Side-chain variants of a minibinder against a Serratia transcriptional regulator

The target is a helix-turn-helix transcriptional regulator from Serratia.

Target sequence: MSINIKVITENYYFFIGIKEYLQNDEREVSHIDFHELNSTPRNNLKSDDVYIFYTLNYINEILLLISTNPLPGRLIVIPVNNRSNFNIAFEKNILLDPHASVKNILDKITEDFEHEKQPIDLQKGKLTKREKTILTHTINGMNATSISQFLCISIKTVYTHRRNAFIKLGGRNMFEVWPVRKEVLRMAIY

Starting minibinder, 65 residues: PTKEEREQQELLKLLQMIFREAVKEYGGPEGIQGEKDEQVNAALANFKSEKVKEMFLEFVKEELQ

Here is the predicted structure of the unmutated complex.
Amino acid sequence: MSINIKVITENYYFFIGIKEYLQNDEREVSHIDFHELNSTPRNNLKSDDVYIFYTLNYINEILLLISTNPLPGRLIVIPVNNRSNFNIAFEKNILLDPHASVKNILDKITEDFEHEKQPIDLQKGKLTKREKTILTHTINGMNATSISQFLCISIKTVYTHRRNAFIKLGGRNMFEVWPVRKEVLRMAIY
Amino acid sequence: PTKEEREQQELLKLLQMIFREAVKEYGGPEGIQGEKDEQVNAALANFKSEKVKEMFLEFVKEELQ
Repeated sequence: MSINIKVITENYYFFIGIKEYLQNDEREVSHIDFHELNSTPRNNLKSDDVYIFYTLNYINEILLLISTNPLPGRLIVIPVNNRSNFNIAFEKNILLDPHASVKNILDKITEDFEHEKQPIDLQKGKLTKREKTILTHTINGMNATSISQFLCISIKTVYTHRRNAFIKLGGRNMFEVWPVRKEVLRMAIY
Repeated sequence: PTKEEREQQELLKLLQMIFREAVKEYGGPEGIQGEKDEQVNAALANFKSEKVKEMFLEFVKEELQ
């Protein structure tokens, strides 16, 4: 039985390096370009697959969290840096150190074989309609009091929706979400 | 002023408002002290202008006494 390892990255040299070290008769390593991820047919993806996600662009990390396509296998993420609050957005046992070695990656893949595999729904924690609305108003300059009056909800409820939205986007506060505000606004249309 | 300078000044006003709301959400200046450095560092990363960063830091000092 062979293991399919899918490397999701825009860094082709990273993929080649991973393939050179991991591919053998028991492990098949292939590449998925990040920009093509949403166009990949899901019926070609298997629950036994291990997905390794690597990017140099933290915007792509947040876009992964808000992707509309579930991955059916296990996901291993190499984050851009040690942003503590952004790392909270992923399960601890899925995340590797930003400077992970090939050995660390192999050890993690071996560890995942010891666990039952579940489909990964990257839309888990997708923003609700209310959360999108509140974020849009905040980005456009409305304070929490004005949002609460406009939506006829308590200010406590506004704060709760905003906090949940930040967590779903991989941030701890609006300051950490601000760099991806254009992507958040685009998502709010859908 | 340049387009970029105007954008940095508008960003400053918005992030100041967000910081005031964070202070309120945490229950005031004493309540936010444990999270202050993370909030401030994240806010500063959004500015390109060192002058605007200094203005934001001065605002934080005034807001927290």

All structures and binding outcomes here are computed predictions, and none has been tested by experiment.

The first candidate carries I18F and is more likely to bind than the starting design, by the model. In the binder's first helix, I18 rests against target M174 and F175. Phenylalanine keeps both contacts and also reaches target T138, so the larger ring probably fills this mostly nonpolar patch more completely. This candidate becomes the parent sequence, the design on which further swaps are made.

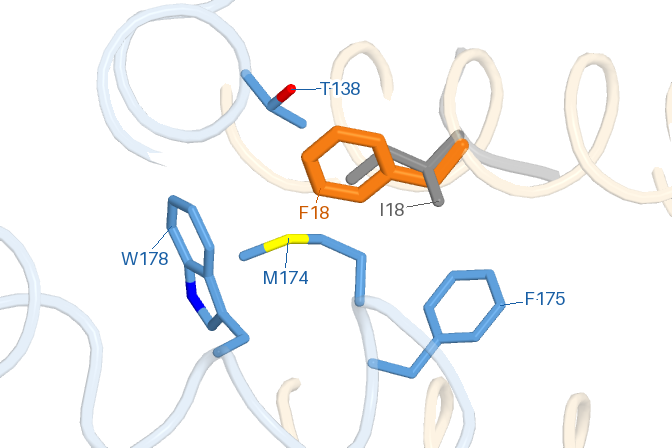
I18F beside target T138, M174, F175 and W178, with the old side chain in gray, the new one in orange and target residues in blue. The close-ups each come from a single predicted structure, whose polar contacts are dashed; the discussion ignores those that don't recur across predictions.

L14M/A43L makes binding far less likely in the model. In the parent sequence, L14 lies against target W178, and A43, in the second helix, against target F175. The candidate cannot be placed on the target with confidence. Leucine may crowd the space that alanine occupies, or flexible methionine may fit the tryptophan less well, but the paired swaps cannot be judged separately.

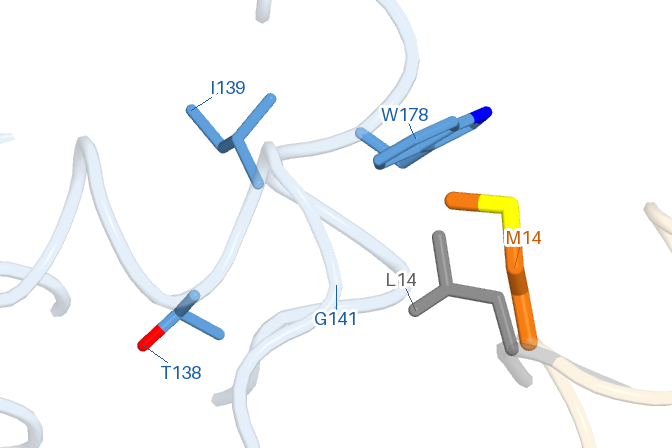
L14M with target T138, I139, G141 and W178.

With L11K, the predicted likelihood of binding falls sharply. Binder L11 is another first-helix leucine touching target W178, and the lysine variant has no reliable bound structure. A charged amine is plausibly a poor substitute for a branched hydrocarbon at this edge of the indole ring.

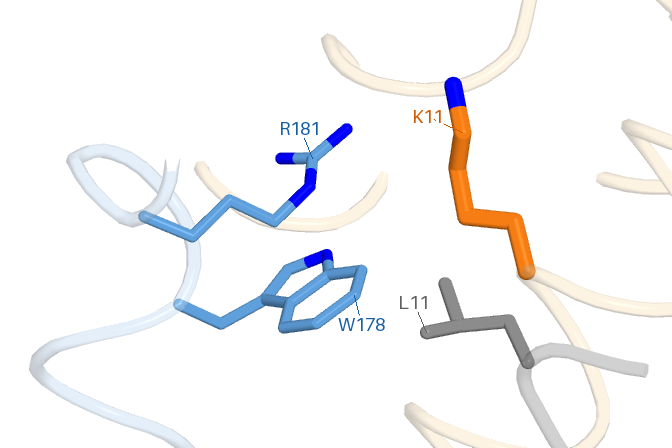
L11K near target W178 and R181.

The A43V candidate is less likely to bind than the parent sequence, according to the model. Valine still touches target F175, but the binder shifts. Its L15, Y26 and F56 pick up target W178, R172 and F175, respectively, while its E21 loses contact with target N143 and A144, including a hydrogen bond to the A144 backbone. Extra bulk at position 43 appears to displace the binder at a cost that the new contacts do not repay.

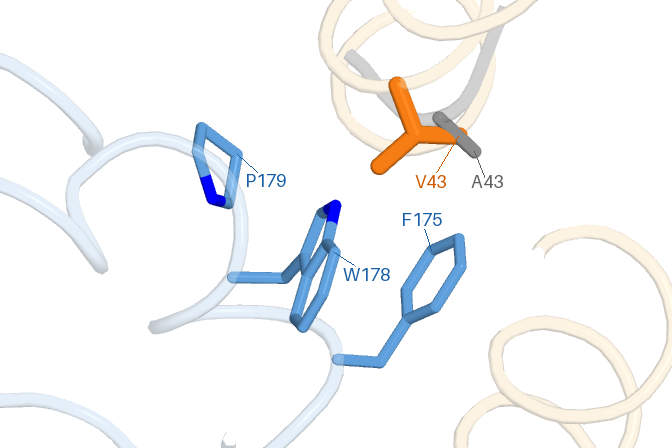
A43V alongside target F175, W178 and P179.

The model rates E25A/E35W as less likely to bind. In the parent sequence, first-helix E25 lies against target Y159 and forms a salt bridge with target R163. Alanine does neither and only grazes target R172 and N173, and binder E21 also stops packing against target A144. Position 35, in the second helix, makes no lasting target contact with either side chain. The lost salt bridge is a reasonable explanation, although the tryptophan may contribute.

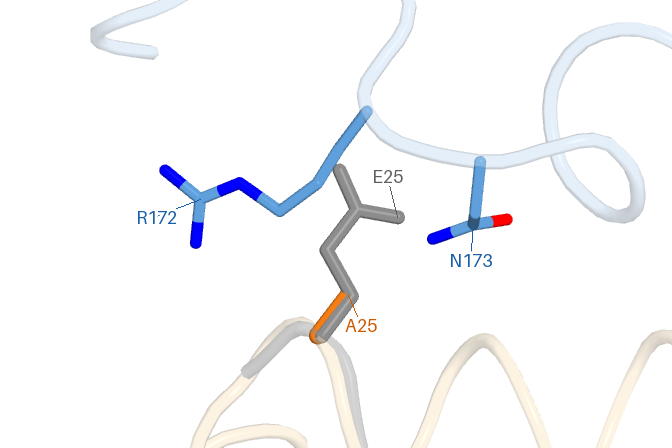
E25A with target R172 and N173.

L14K/E25K gives a candidate that the model considers far less likely to bind, and no dependable complex emerges. One lysine replaces a nonpolar partner of target W178, while the other puts a positive charge where glutamate pairs with target R163. Either poorer packing or charge repulsion could account for the result.

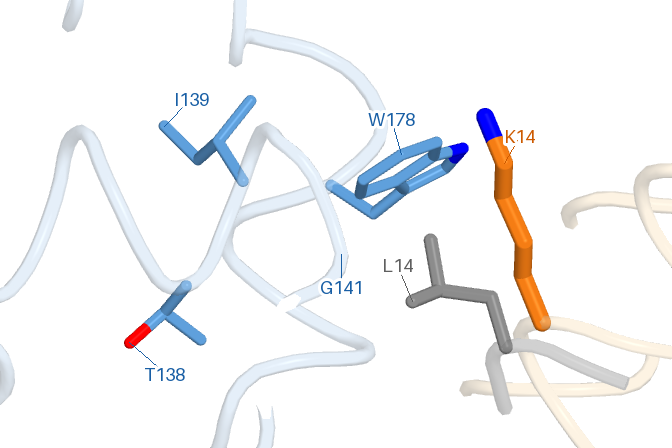
L14K among target T138, I139, G141 and W178.

Swapping in glutamine with E21Q lowers the modelled chance of binding. From the first helix, E21 contacts target N143 and A144, accepts a hydrogen bond from the A144 backbone and forms a salt bridge with target R162. Glutamine, similar in size but neutral, merely brushes R162. The binder moves, bringing its L15, A22 and Y26 onto target W178, N173 and R172, while its L15, M17 and E25 part from target F175, N143 and Y159. The negative charge therefore seems to help hold the helix in register.

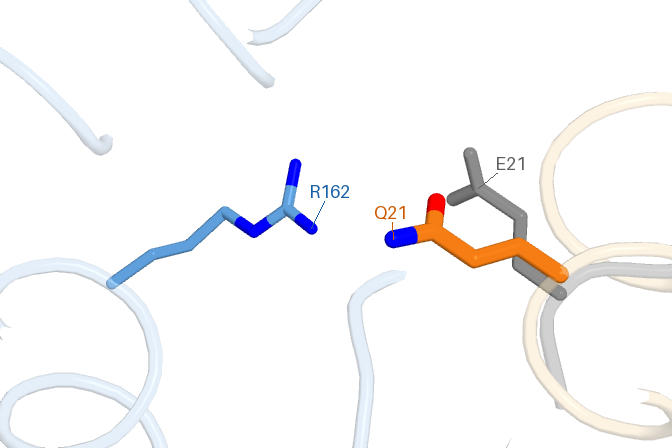
E21Q and target R162.

L11I leaves the predicted likelihood of binding essentially unchanged. The binder adopts a different pose, however, in which I11 meets target E20 and Y21, whereas L11 meets target W178. The tie thus says little about whether isoleucine suits the original site, and the parent sequence keeps leucine.

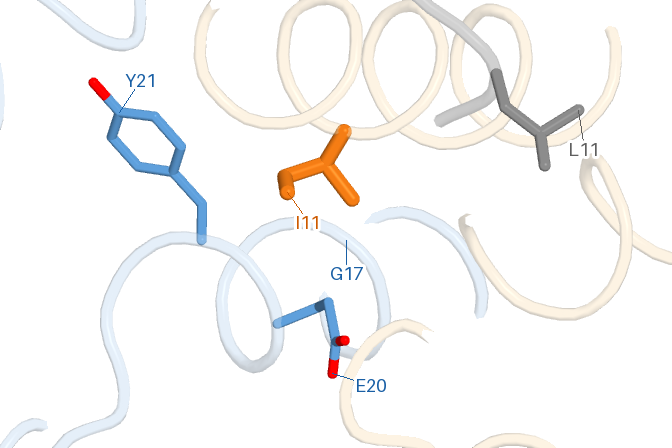
L11I with target G17, E20 and Y21.

For E35V, binding is far less likely by the model. Binder E35 has no persistent target partner in the parent sequence, and the variant's placement is uncertain, so the contacts do not explain the result. Valine's low helix propensity or the loss of a negative charge might play a part.

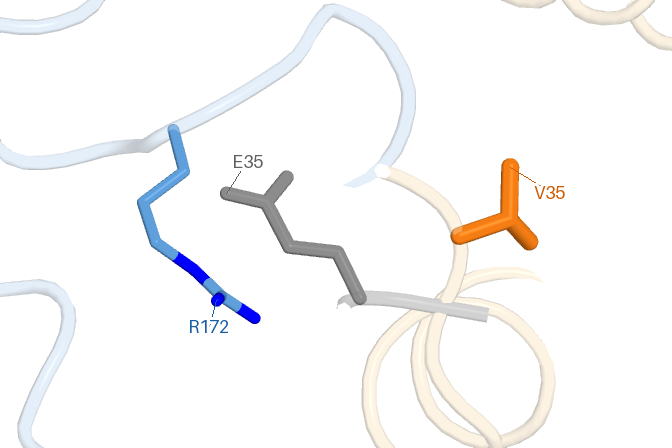
E35V shown with target R172.

The E25K/A42M candidate is predicted to be much less likely to bind and finds no well-defined position on the target. Reversing the charge at binder position 25 removes the acidic partner of target R163. Meanwhile, methionine adds a long side chain where second-helix A42 sits against target F175. Crowding there is possible, but A42M is not tested on its own.

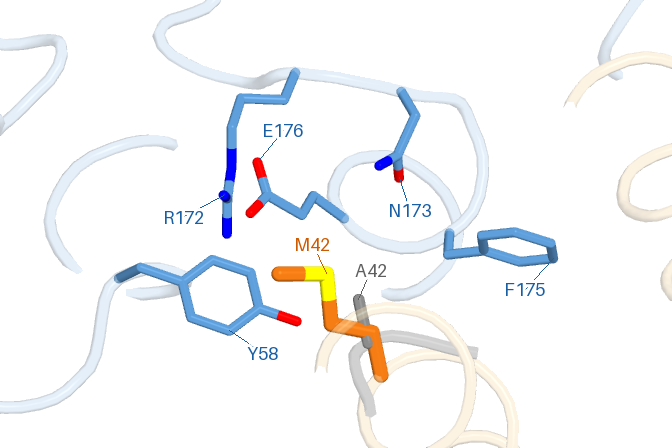
A42M among target Y58, R172, N173, F175 and E176.

Combining swaps as E21M/Q39W greatly reduces the computed chance of binding, with no trustworthy complex to inspect. Methionine cannot reproduce the polar bonds from binder E21 to target A144 and R162. Tryptophan also demands more room where Q39, in the binder's second helix, touches target F175. The glutamine result makes the loss of E21 a likely contributor, without clearing Q39W.

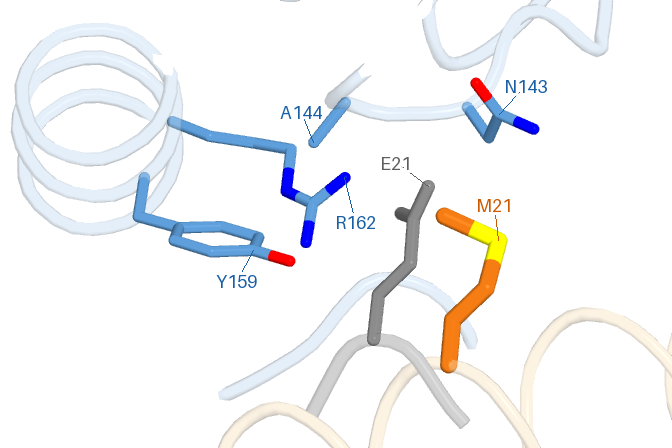
E21M beside target N143, A144, Y159 and R162.

E21L alone is far less likely to bind in the model, which cannot settle on a bound arrangement. Leucine offers neither an acceptor for the backbone of target A144 nor a countercharge for target R162. Together with the glutamine and methionine variants, this suggests that the site calls for a carboxylate.

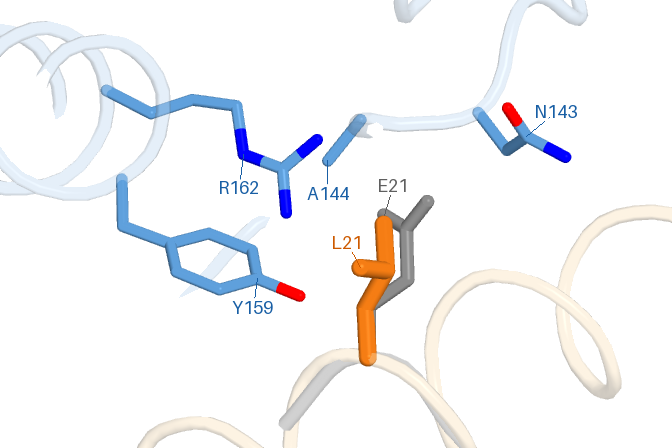
E21L with target N143, A144, Y159 and R162.

E25L brings a steep drop in the predicted likelihood of binding, and the binder's position is unresolved. Leucine could in principle lie against target Y159, but it cannot form the salt bridge with target R163. This single swap shows that position 25 matters to the prediction in its own right, probably through its charge.

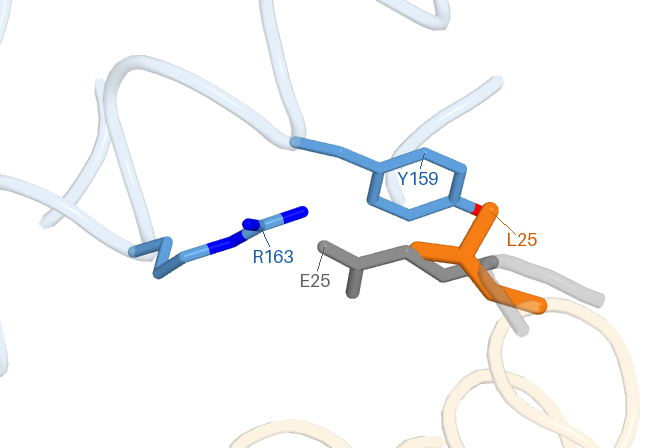
E25L near target Y159 and R163.

By the model, F18D/E25V is far less likely to bind than the parent sequence. No reliable pose is available, but both swaps remove established interactions. Aspartate puts a short, charged group where the binder's ring covers target T138, M174 and F175, and valine gives up the pairing with target R163. Their separate costs are unknown.

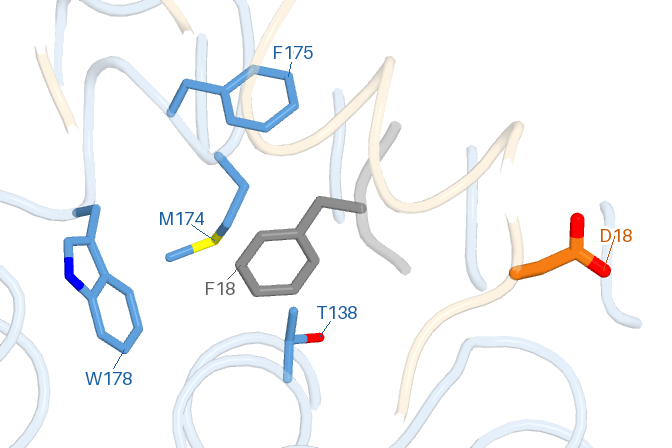
F18D among target T138, M174, F175 and W178.

L15F yields a candidate that the model finds more likely to bind. In the first helix, L15 contacts target F175, whereas phenylalanine spans both F175 and W178. Binder M17 also gains a contact with target G141. A broad ring seems well suited to the surface formed by the two target aromatics. The swap is kept, so the parent sequence now carries L15F/I18F.

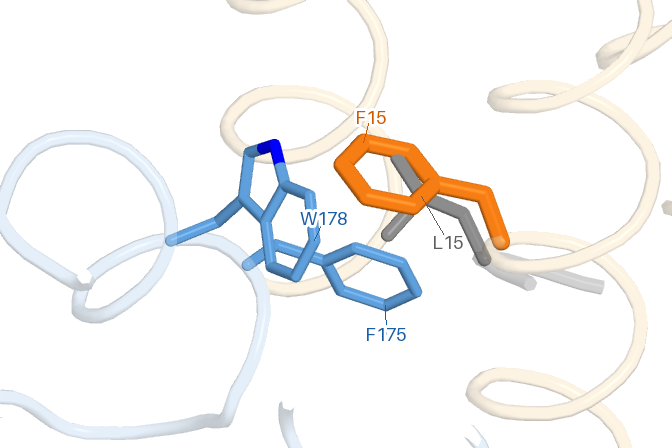
L15F beside target F175 and W178.

F18W/Q39M is about as likely to bind as this parent sequence, by the model. W18 touches the same target residues that F18 now does, namely T138, M174, F175 and W178. Likewise, M39 retains the contacts of Q39 with target N173 and F175, while binder F19 slips off F175. The larger ring and the less polar chain appear to be tolerated together without net benefit, and neither is carried forward.

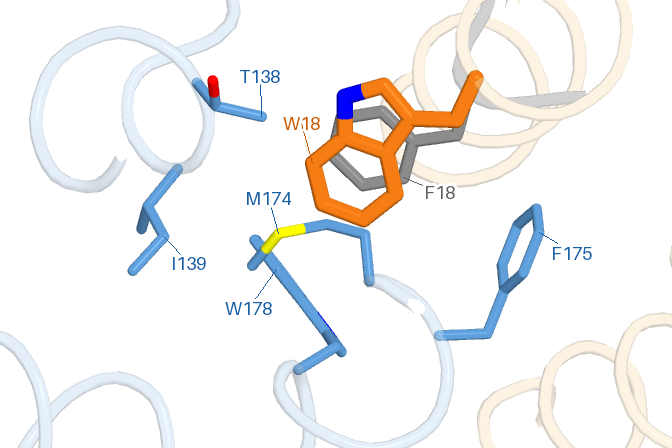
F18W with target T138, I139, M174, F175 and W178.

With K24E/E38R, binding becomes more likely in the model. First-helix K24 only skims target T145, I155 and Y159, whereas glutamate rests against Y159 and hydrogen-bonds to it. In the second helix, E38 forms a salt bridge with target R172. Arginine stays in contact with R172 but pairs with target E176, despite the nearby positive charges of target R83 and R172. Binder E35 takes over the salt bridge to R172, and binder E21 gains contact with Y159. In exchange, binder M17 leaves target G141, and binder Y26 loses a hydrogen bond to target R163. The rearranged polar network presumably outweighs these losses, although neither swap can be credited alone. Both are kept.

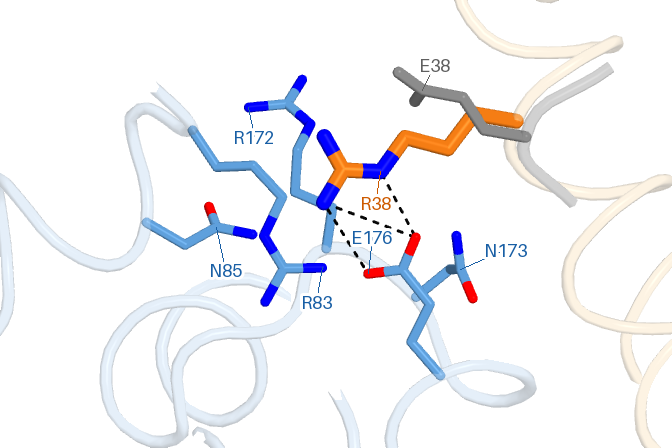
E38R among target R83, N85, R172, N173 and E176.

The best design overall is L15F/I18F/K24E/E38R. Its interface is predicted with confidence, and by the model it is far more likely to bind than the starting design.

Final sequence: PTKEEREQQELLKLFQMFFREAVEEYGGPEGIQGEKDRQVNAALANFKSEKVKEMFLEFVKEELQ

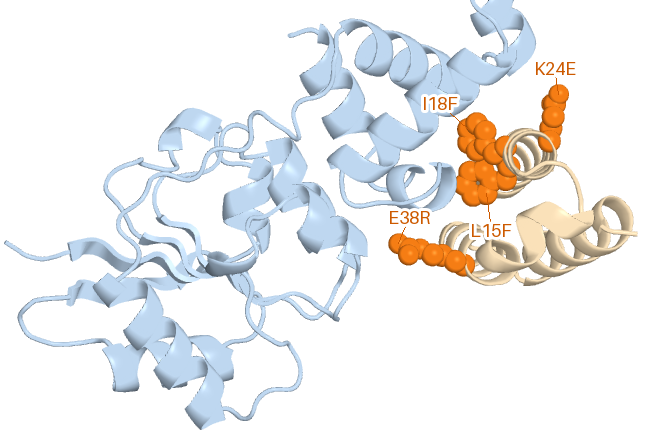
The whole final complex, with the target in pale blue, the binder in pale orange and side chains that differ from the start as orange spheres.

For this target, the predictions favor a binder that surrounds target M174, F175 and W178 with nonpolar side chains. Aromatic rings suit binder positions 15 and 18, with leucines at 11 and 14 against W178. On the second helix, small alanines at 42 and 43 sit close to F175, and N46 hydrogen-bonds to its backbone. Beside this patch, the predictions favor glutamate at binder position 21, for target R162 and the A144 backbone, and at position 25, for target R163 and Y159. Binder E24 and R38, taken together, extend the polar contacts with target Y159 and E176, while binder E35 pairs with target R172.

The changes to avoid, by the model, are loss of the negative charge at binder position 21 or 25, lysine at 11, valine at 35 and added bulk at 43. Charged residues at 14 or 18 and a long side chain at 42 also look unfavorable, although that evidence comes only from paired swaps.